# Side-chain swaps in a nanobody against an Agrobacterium toxin

A tryptophan on one of the helices of this Agrobacterium toxin marked the site addressed by a 124-residue nanobody. The structures and outcomes described here were computed with a structural model, so they are plausible but untested by experiment.

Target: MRAYRLTPKAQIDLELIWDYTEKSWGVSQAEVYVQSIRKTLEGLADGSVISQSAEHIRKKYRKSLIGSHIIFFKENNNAVEVVRILHHRMDTSRL

Starting binder: QVQLVESGGGLVQAGDSLTLSCAASGRTFFIMTFGWFRQHPGKEREFVASITSSGGSTYYADSVKGRFTISRDDVKNMVYLQMNSLKPEDTAVYYCAAAYINSPTIRAEDVTYWGQGTQVTVSS

Computed backbone of the complex, before any changes:
Amino acid sequence: MRAYRLTPKAQIDLELIWDYTEKSWGVSQAEVYVQSIRKTLEGLADGSVISQSAEHIRKKYRKSLIGSHIIFFKENNNAVEVVRILHHRMDTSRL
Amino acid sequence: QVQLVESGGGLVQAGDSLTLSCAASGRTFFIMTFGWFRQHPGKEREFVASITSSGGSTYYADSVKGRFTISRDDVKNMVYLQMNSLKPEDTAVYYCAAAYINSPTIRAEDVTYWGQGTQVTVSS
Repeated sequence: MRAYRLTPKAQIDLELIWDYTEKSWGVSQAEVYVQSIRKTLEGLADGSVISQSAEHIRKKYRKSLIGSHIIFFKENNNAVEVVRILHHRMDTSRL
Repeated sequence: QVQLVESGGGLVQAGDSLTLSCAASGRTFFIMTFGWFRQHPGKEREFVASITSSGGSTYYADSVKGRFTISRDDVKNMVYLQMNSLKPEDTAVYYCAAAYINSPTIRAEDVTYWGQGTQVTVSS
């Protein structure tokens, strides 16, 4: 089964998502939401979650929506590499 | 943010057992893979063991297989390394490590958070 890993930028993205969700709606909601992100990452790695091409942004990029965020990633035979986790209204020109 | 604090190091005799503990603070514990690395004098940190966030899959360096056991307690936010049949070559500073990765082996460059380390000394 393929693994997933977060790039340094994606790690920061996830920690900011936690901080914002916790501040806005509390620890329980932050845990639920971040758990849903983890489950989506697991599903991207095992192929059970459908993703879309994001090659218009960068070659070999794929994307998957979860809640209010889009997971941008690349994949190879052994892994899903998560490059960013951005709010869906965020300007992607900065990728 | 996650802070890692190791404890349980010390001086023991060859053949003895020792349990290292790593207390993790922070809310993202449940999503992280944890591991132990060790650093011999004058050497780079080397992988010892890891345990993933989901399912609790474990992986070990060949040099410790069958002697060391990694475990985690998601209720207490603790990671443990049970070290049995210790040898003088196990003498090192042991570091708890946390990474946002779900893979068999963590490389040092994959680690997001490091503990401060705990010394283990195994005399002959």

Numbering is sequential along each chain. The binder's CDR1 lay against the target's helices around W18, CDR2 reached target E42, and CDR3 paired with the target strand at Y4 and L6.

## R27L+F30H+Y113K

In CDR1, R27 rested on target W18 and V27, and F30 on W18, E31, V34 and Q35. CDR3's Y113 hydrogen-bonded to target E15. Under these swaps, predicted affinity fell sharply. No reliable complex emerged, and no single swap could be blamed.

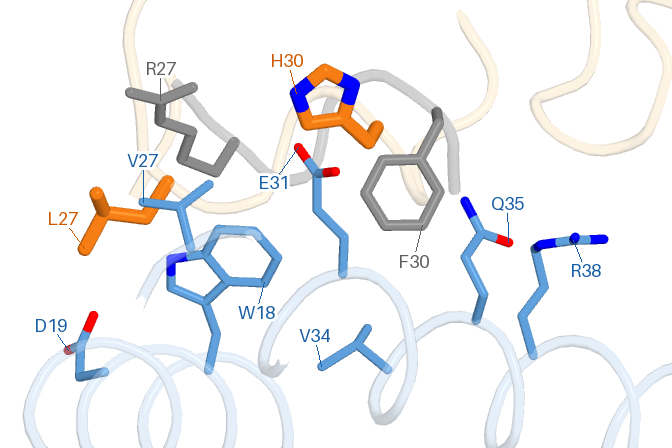
F30H and R27L (old side chains gray, new orange) with target residues in blue, including W18, V27 and V34. Each close-up shows one of several predicted models, with close polar atoms joined by dashes; the description keeps to bonds found in a majority of the models.

## N102M

CDR3's N102 lay against target Y4, their backbones hydrogen-bonded. The N102M variant was predicted to engage the target less strongly than the current lead. Methionine only grazed Y4, and losing the backbone bond probably loosened the strand pairing.

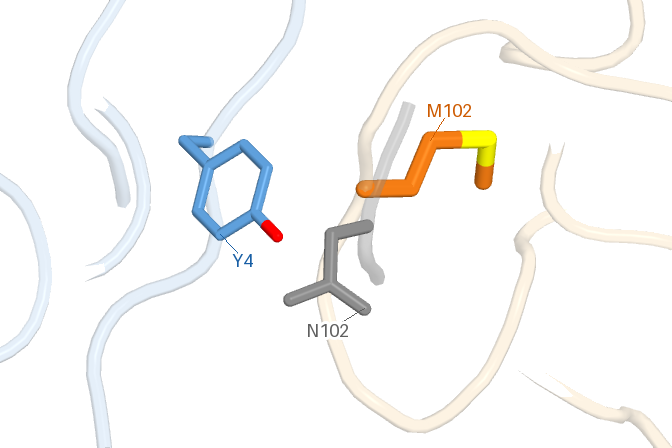
N102M beside target Y4.

## N102T

Threonine next replaced the same partner of target Y4. This swap compromised predicted affinity. The binder could not be placed with confidence, leaving the cause unclear.

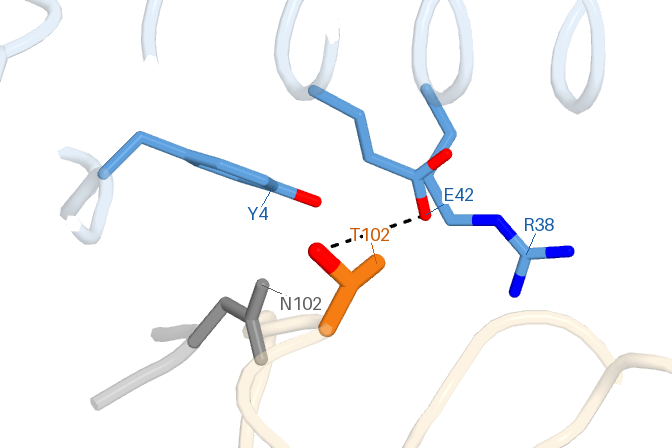
N102T with target Y4, R38 and E42.

## Y100K+N102G+S103L

CDR3's Y100 nestled among target L6, Q11, L14 and E15, hydrogen-bonding to E15 and, backbone to backbone, to L6. N102 paired with target Y4, and S103 brushed A3. This design's predicted affinity trailed the current lead's by far. No dependable pose remained, perhaps because both strand-pairing positions changed together.

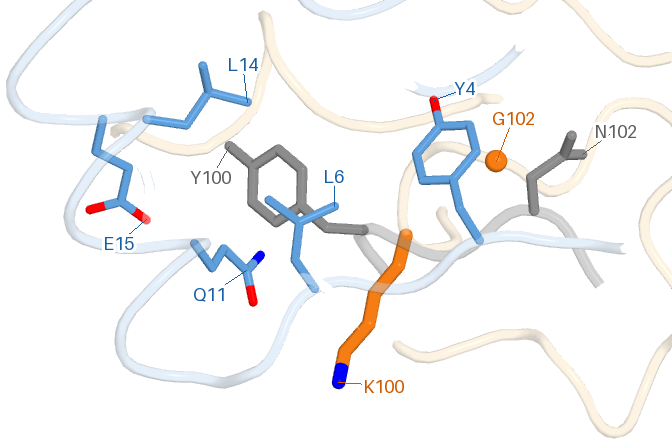
Y100K and N102G with target Y4, L6 and E15.

## R27M+T28W+S103L

R27 and T28 both leaned on target W18, R27 also touched V27, and S103 skimmed A3. Benchmarked against the current lead, this variant ranked lower for predicted binding. M27 met target W18 and E22, W28 covered L14, E15 and W18, and L103 reached A3. Binder T112 stopped packing against target Q11, so the added bulk may have shifted the fit.

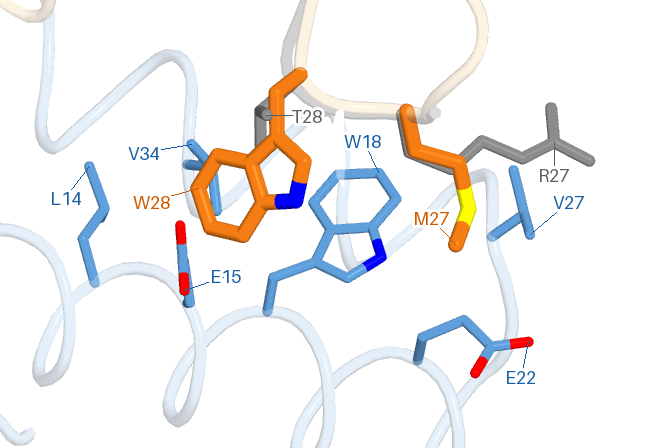
R27M and T28W with target L14, E15, W18 and E22.

## S53L+Y100Q+T112Q

CDR2's S53 grazed target R38, Y100 spanned target L6 and the neighboring helix, and CDR3's T112 hydrogen-bonded to Q11. Under these swaps, computed affinity dropped steeply. The pose was uncertain, though losing the aromatic ring plausibly contributed.

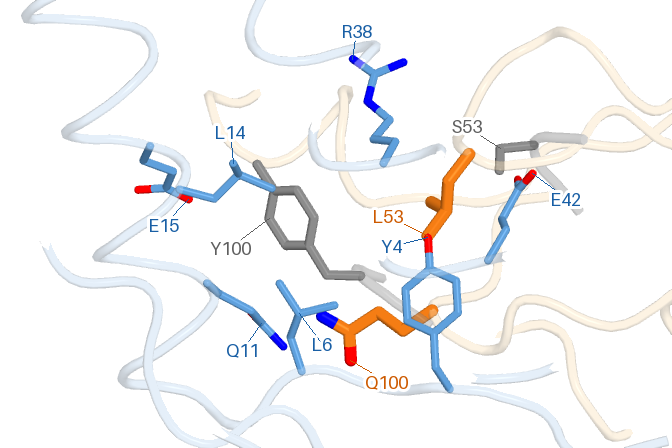
Y100Q and S53L with target L6, E15 and R38.

## G26L

CDR1's G26 had no lasting contact with the target. The G26L variant was predicted to engage far more strongly and became the current lead. Leucine made no lasting contact either, although binder N102 gained packing against target A3. The contacts hardly explained the gain, but replacing a flexible glycine may have steadied the loop.

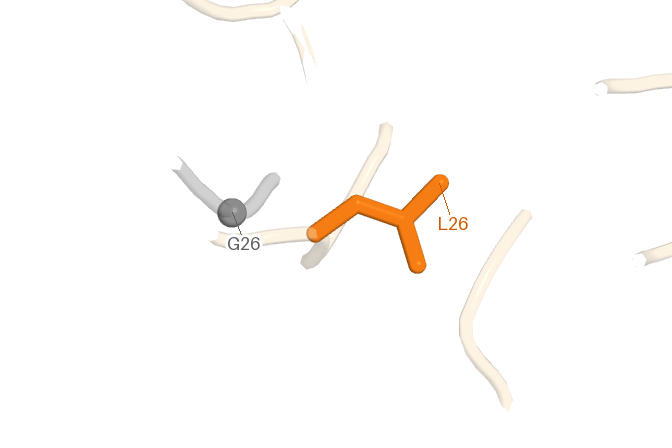
G26L, with no target residue near enough to draw.

## I31T+S54Y+T112G

CDR1's I31 sat against target L14, V34 and R38, CDR2's S54 brushed R38, and T112 bonded to Q11. These swaps severely compromised predicted affinity. Y54 settled against R38, but T31 and G112 kept only glancing contacts. The lost nonpolar packing and hydrogen bond likely outweighed that addition.

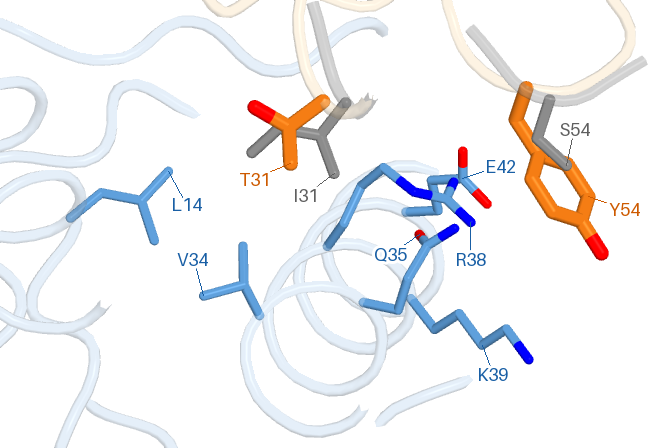
I31T and S54Y with target L14, V34 and R38.

## S53A+N102F+R107T

S53 skimmed target R38, N102 held A3 and Y4, and CDR3's R107 sat near the like-charged target R5. The modelled affinity of this design fell far short of the current lead's. A53 and T107 made no stable contact. F102 touched target M1 and kept the backbone pairing with Y4, but lost A3 and the side-chain bond to Y4's backbone. Any relief of charge repulsion apparently failed to compensate.

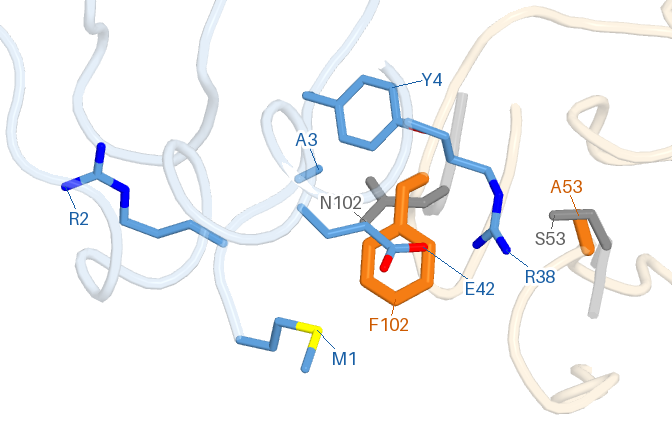
N102F and S53A with target M1, A3, Y4 and R38.

## R27L+T28V+Y100E

R27 now touched target W18 and formed a salt bridge with D19, T28 grazed E15 and W18, and Y100 held its place between L6 and E15. Against the current lead, this variant ranked far lower for predicted binding. It had no trustworthy pose, possibly because target E15 repelled the new glutamate.

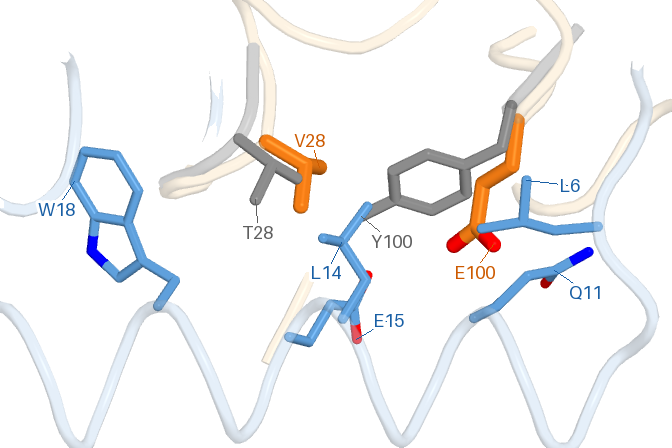
Y100E and T28V, overlaid on the earlier pose, with target L6, E15 and W18.

## Y100W

This swap enlarged the ring that contacted target L6, Q11, L14 and E15. Under Y100W, expected affinity went down sharply. Tryptophan still touched the first three but lost both hydrogen bonds. Binder F30 lost target V34, and I31 traded L14 and R38 for Q35, suggesting that the larger ring also displaced CDR1.

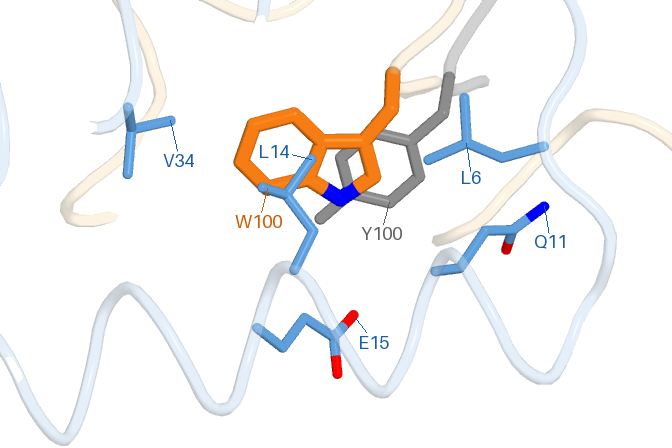
Y100W with target L6, Q11, L14 and E15.

## T28L

CDR1's T28 only just reached target E15 and W18. The T28L variant was predicted to engage more strongly than the current lead, and the swap was kept alongside G26L. Leucine fitted against target L14, E15 and W18, probably covering nonpolar surface that the shorter threonine had left open.

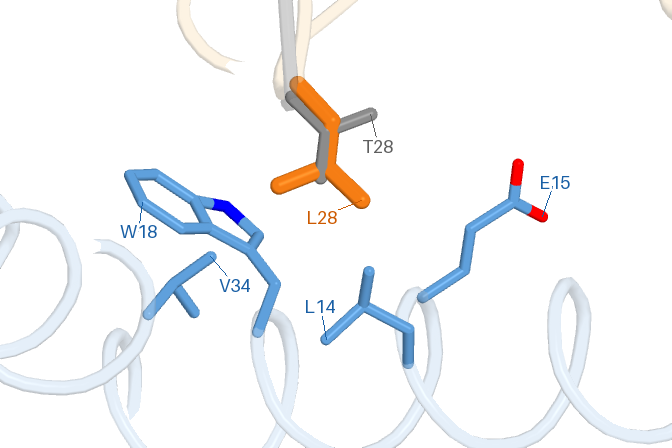
T28L with target L14, E15 and W18.

## S54Y+Y100Q+D110E

S54 brushed target R38 and E42, Y100 bonded to L6 and E15, and CDR3's D110 formed a salt bridge with R5. These swaps greatly weakened predicted affinity. Y54 stayed peripheral and E110 kept the bridge. Q100 retained target L6 and Q11 but lost L14 and E15, making it the likeliest cause. Binder I31 also lost target L14, and T112 its bond to Q11.

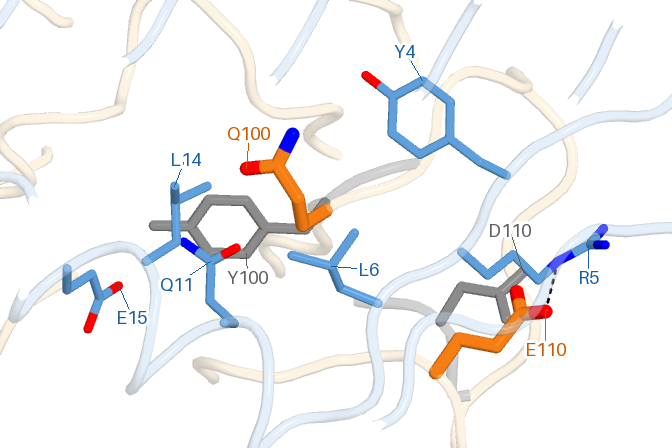
Y100Q and D110E with target R5, L6, L14 and E15.

## F30I

The ring of F30 lay across target W18, E31, V34 and Q35. The predicted affinity conferred by F30I trailed the current lead's by a wide margin. Isoleucine kept only Q35, apparently lacking the reach to span this patch. Binder L28 gained target V34, but Y100 lost packing against L14 and E15, and N102 against A3.

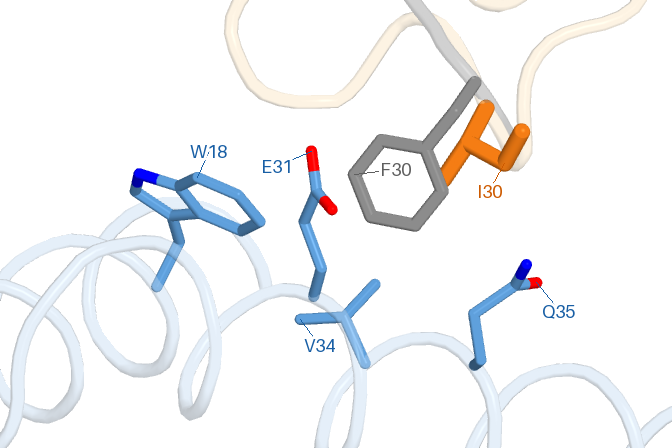
F30I with target W18, E31, V34 and Q35.

## R27P+N102S+T112S

R27 contacted target W18 and D19, N102 held A3 and Y4, and T112 bonded to Q11. Benchmarked against the current lead, this variant ranked higher for predicted binding and replaced it. P27 kept W18 without the salt bridge, both serines preserved their predecessors' hydrogen bonds, and binder L28 gained target V34. Proline may have stiffened CDR1, but no swap was tested alone.

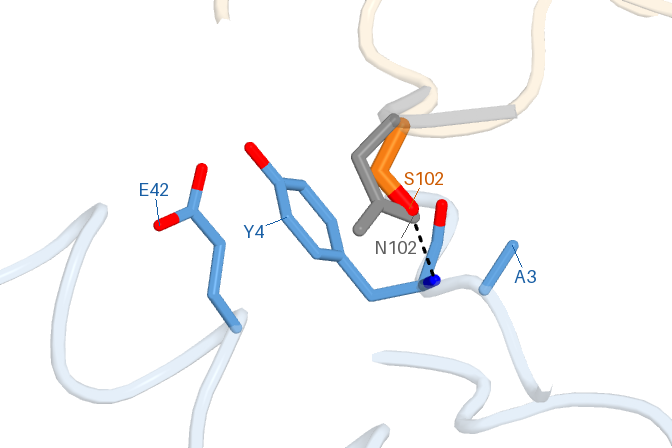
N102S with target A3 and Y4.

## L28Q+Y100L+D110Q

L28 covered target L14, E15, W18 and V34, Y100 bonded to L6 and E15, and D110 paired with R5. Under these swaps, predicted affinity plunged. No convincing pose was found, perhaps because nonpolar packing, a hydroxyl and a charge were removed together.

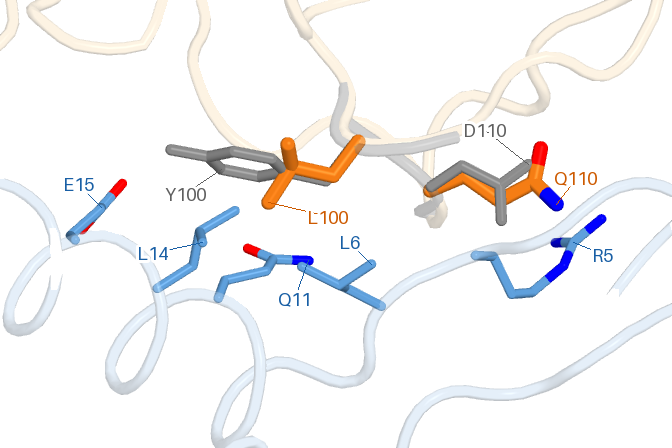
Y100L and D110Q, overlaid on the earlier pose, with target R5, L6 and E15.

## G26L+R27P+T28L+N102S+T112S

The best design carried these swaps and was predicted to bind far better than the start, with a confidently modelled interface.

Final binder: QVQLVESGGGLVQAGDSLTLSCAASLPLFFIMTFGWFRQHPGKEREFVASITSSGGSTYYADSVKGRFTISRDDVKNMVYLQMNSLKPEDTAVYYCAAAYISSPTIRAEDVSYWGQGTQVTVSS

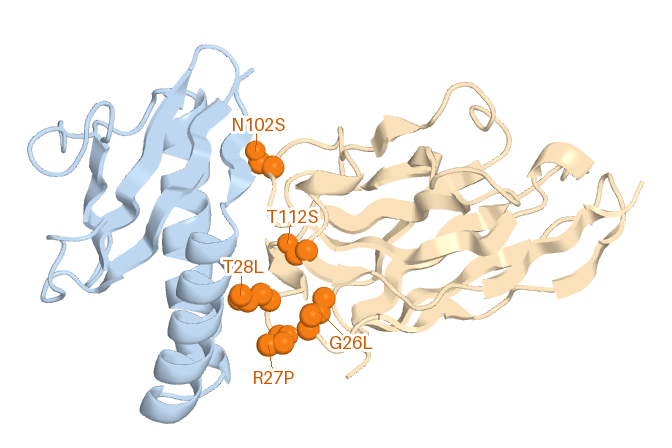
The final complex, with the target pale blue, the binder pale orange and changed side chains as orange spheres.

## What the predictions favored

On the target's helices, the predictions favored a nonpolar CDR1: leucine at 28 and phenylalanine at 30 against target W18 and V34, and isoleucine at 31 against L14 and V34. Leucine at 26 helped greatly without steady contact, and proline was accepted at 27.

Along the strand, they favored tyrosine at binder position 100, linking target L6 to E15, and a small hydrogen-bonding serine or asparagine at 102. The best design also kept an acid at 110 for target R5, and hydroxyls at 112 and 113 for Q11 and E15.

The predictions argued against replacing Y100, even with tryptophan, against isoleucine at 30, and against bulky or beta-branched side chains at 102. Designs that lost the backbone pairing with target Y4 or L6 consistently fared worse.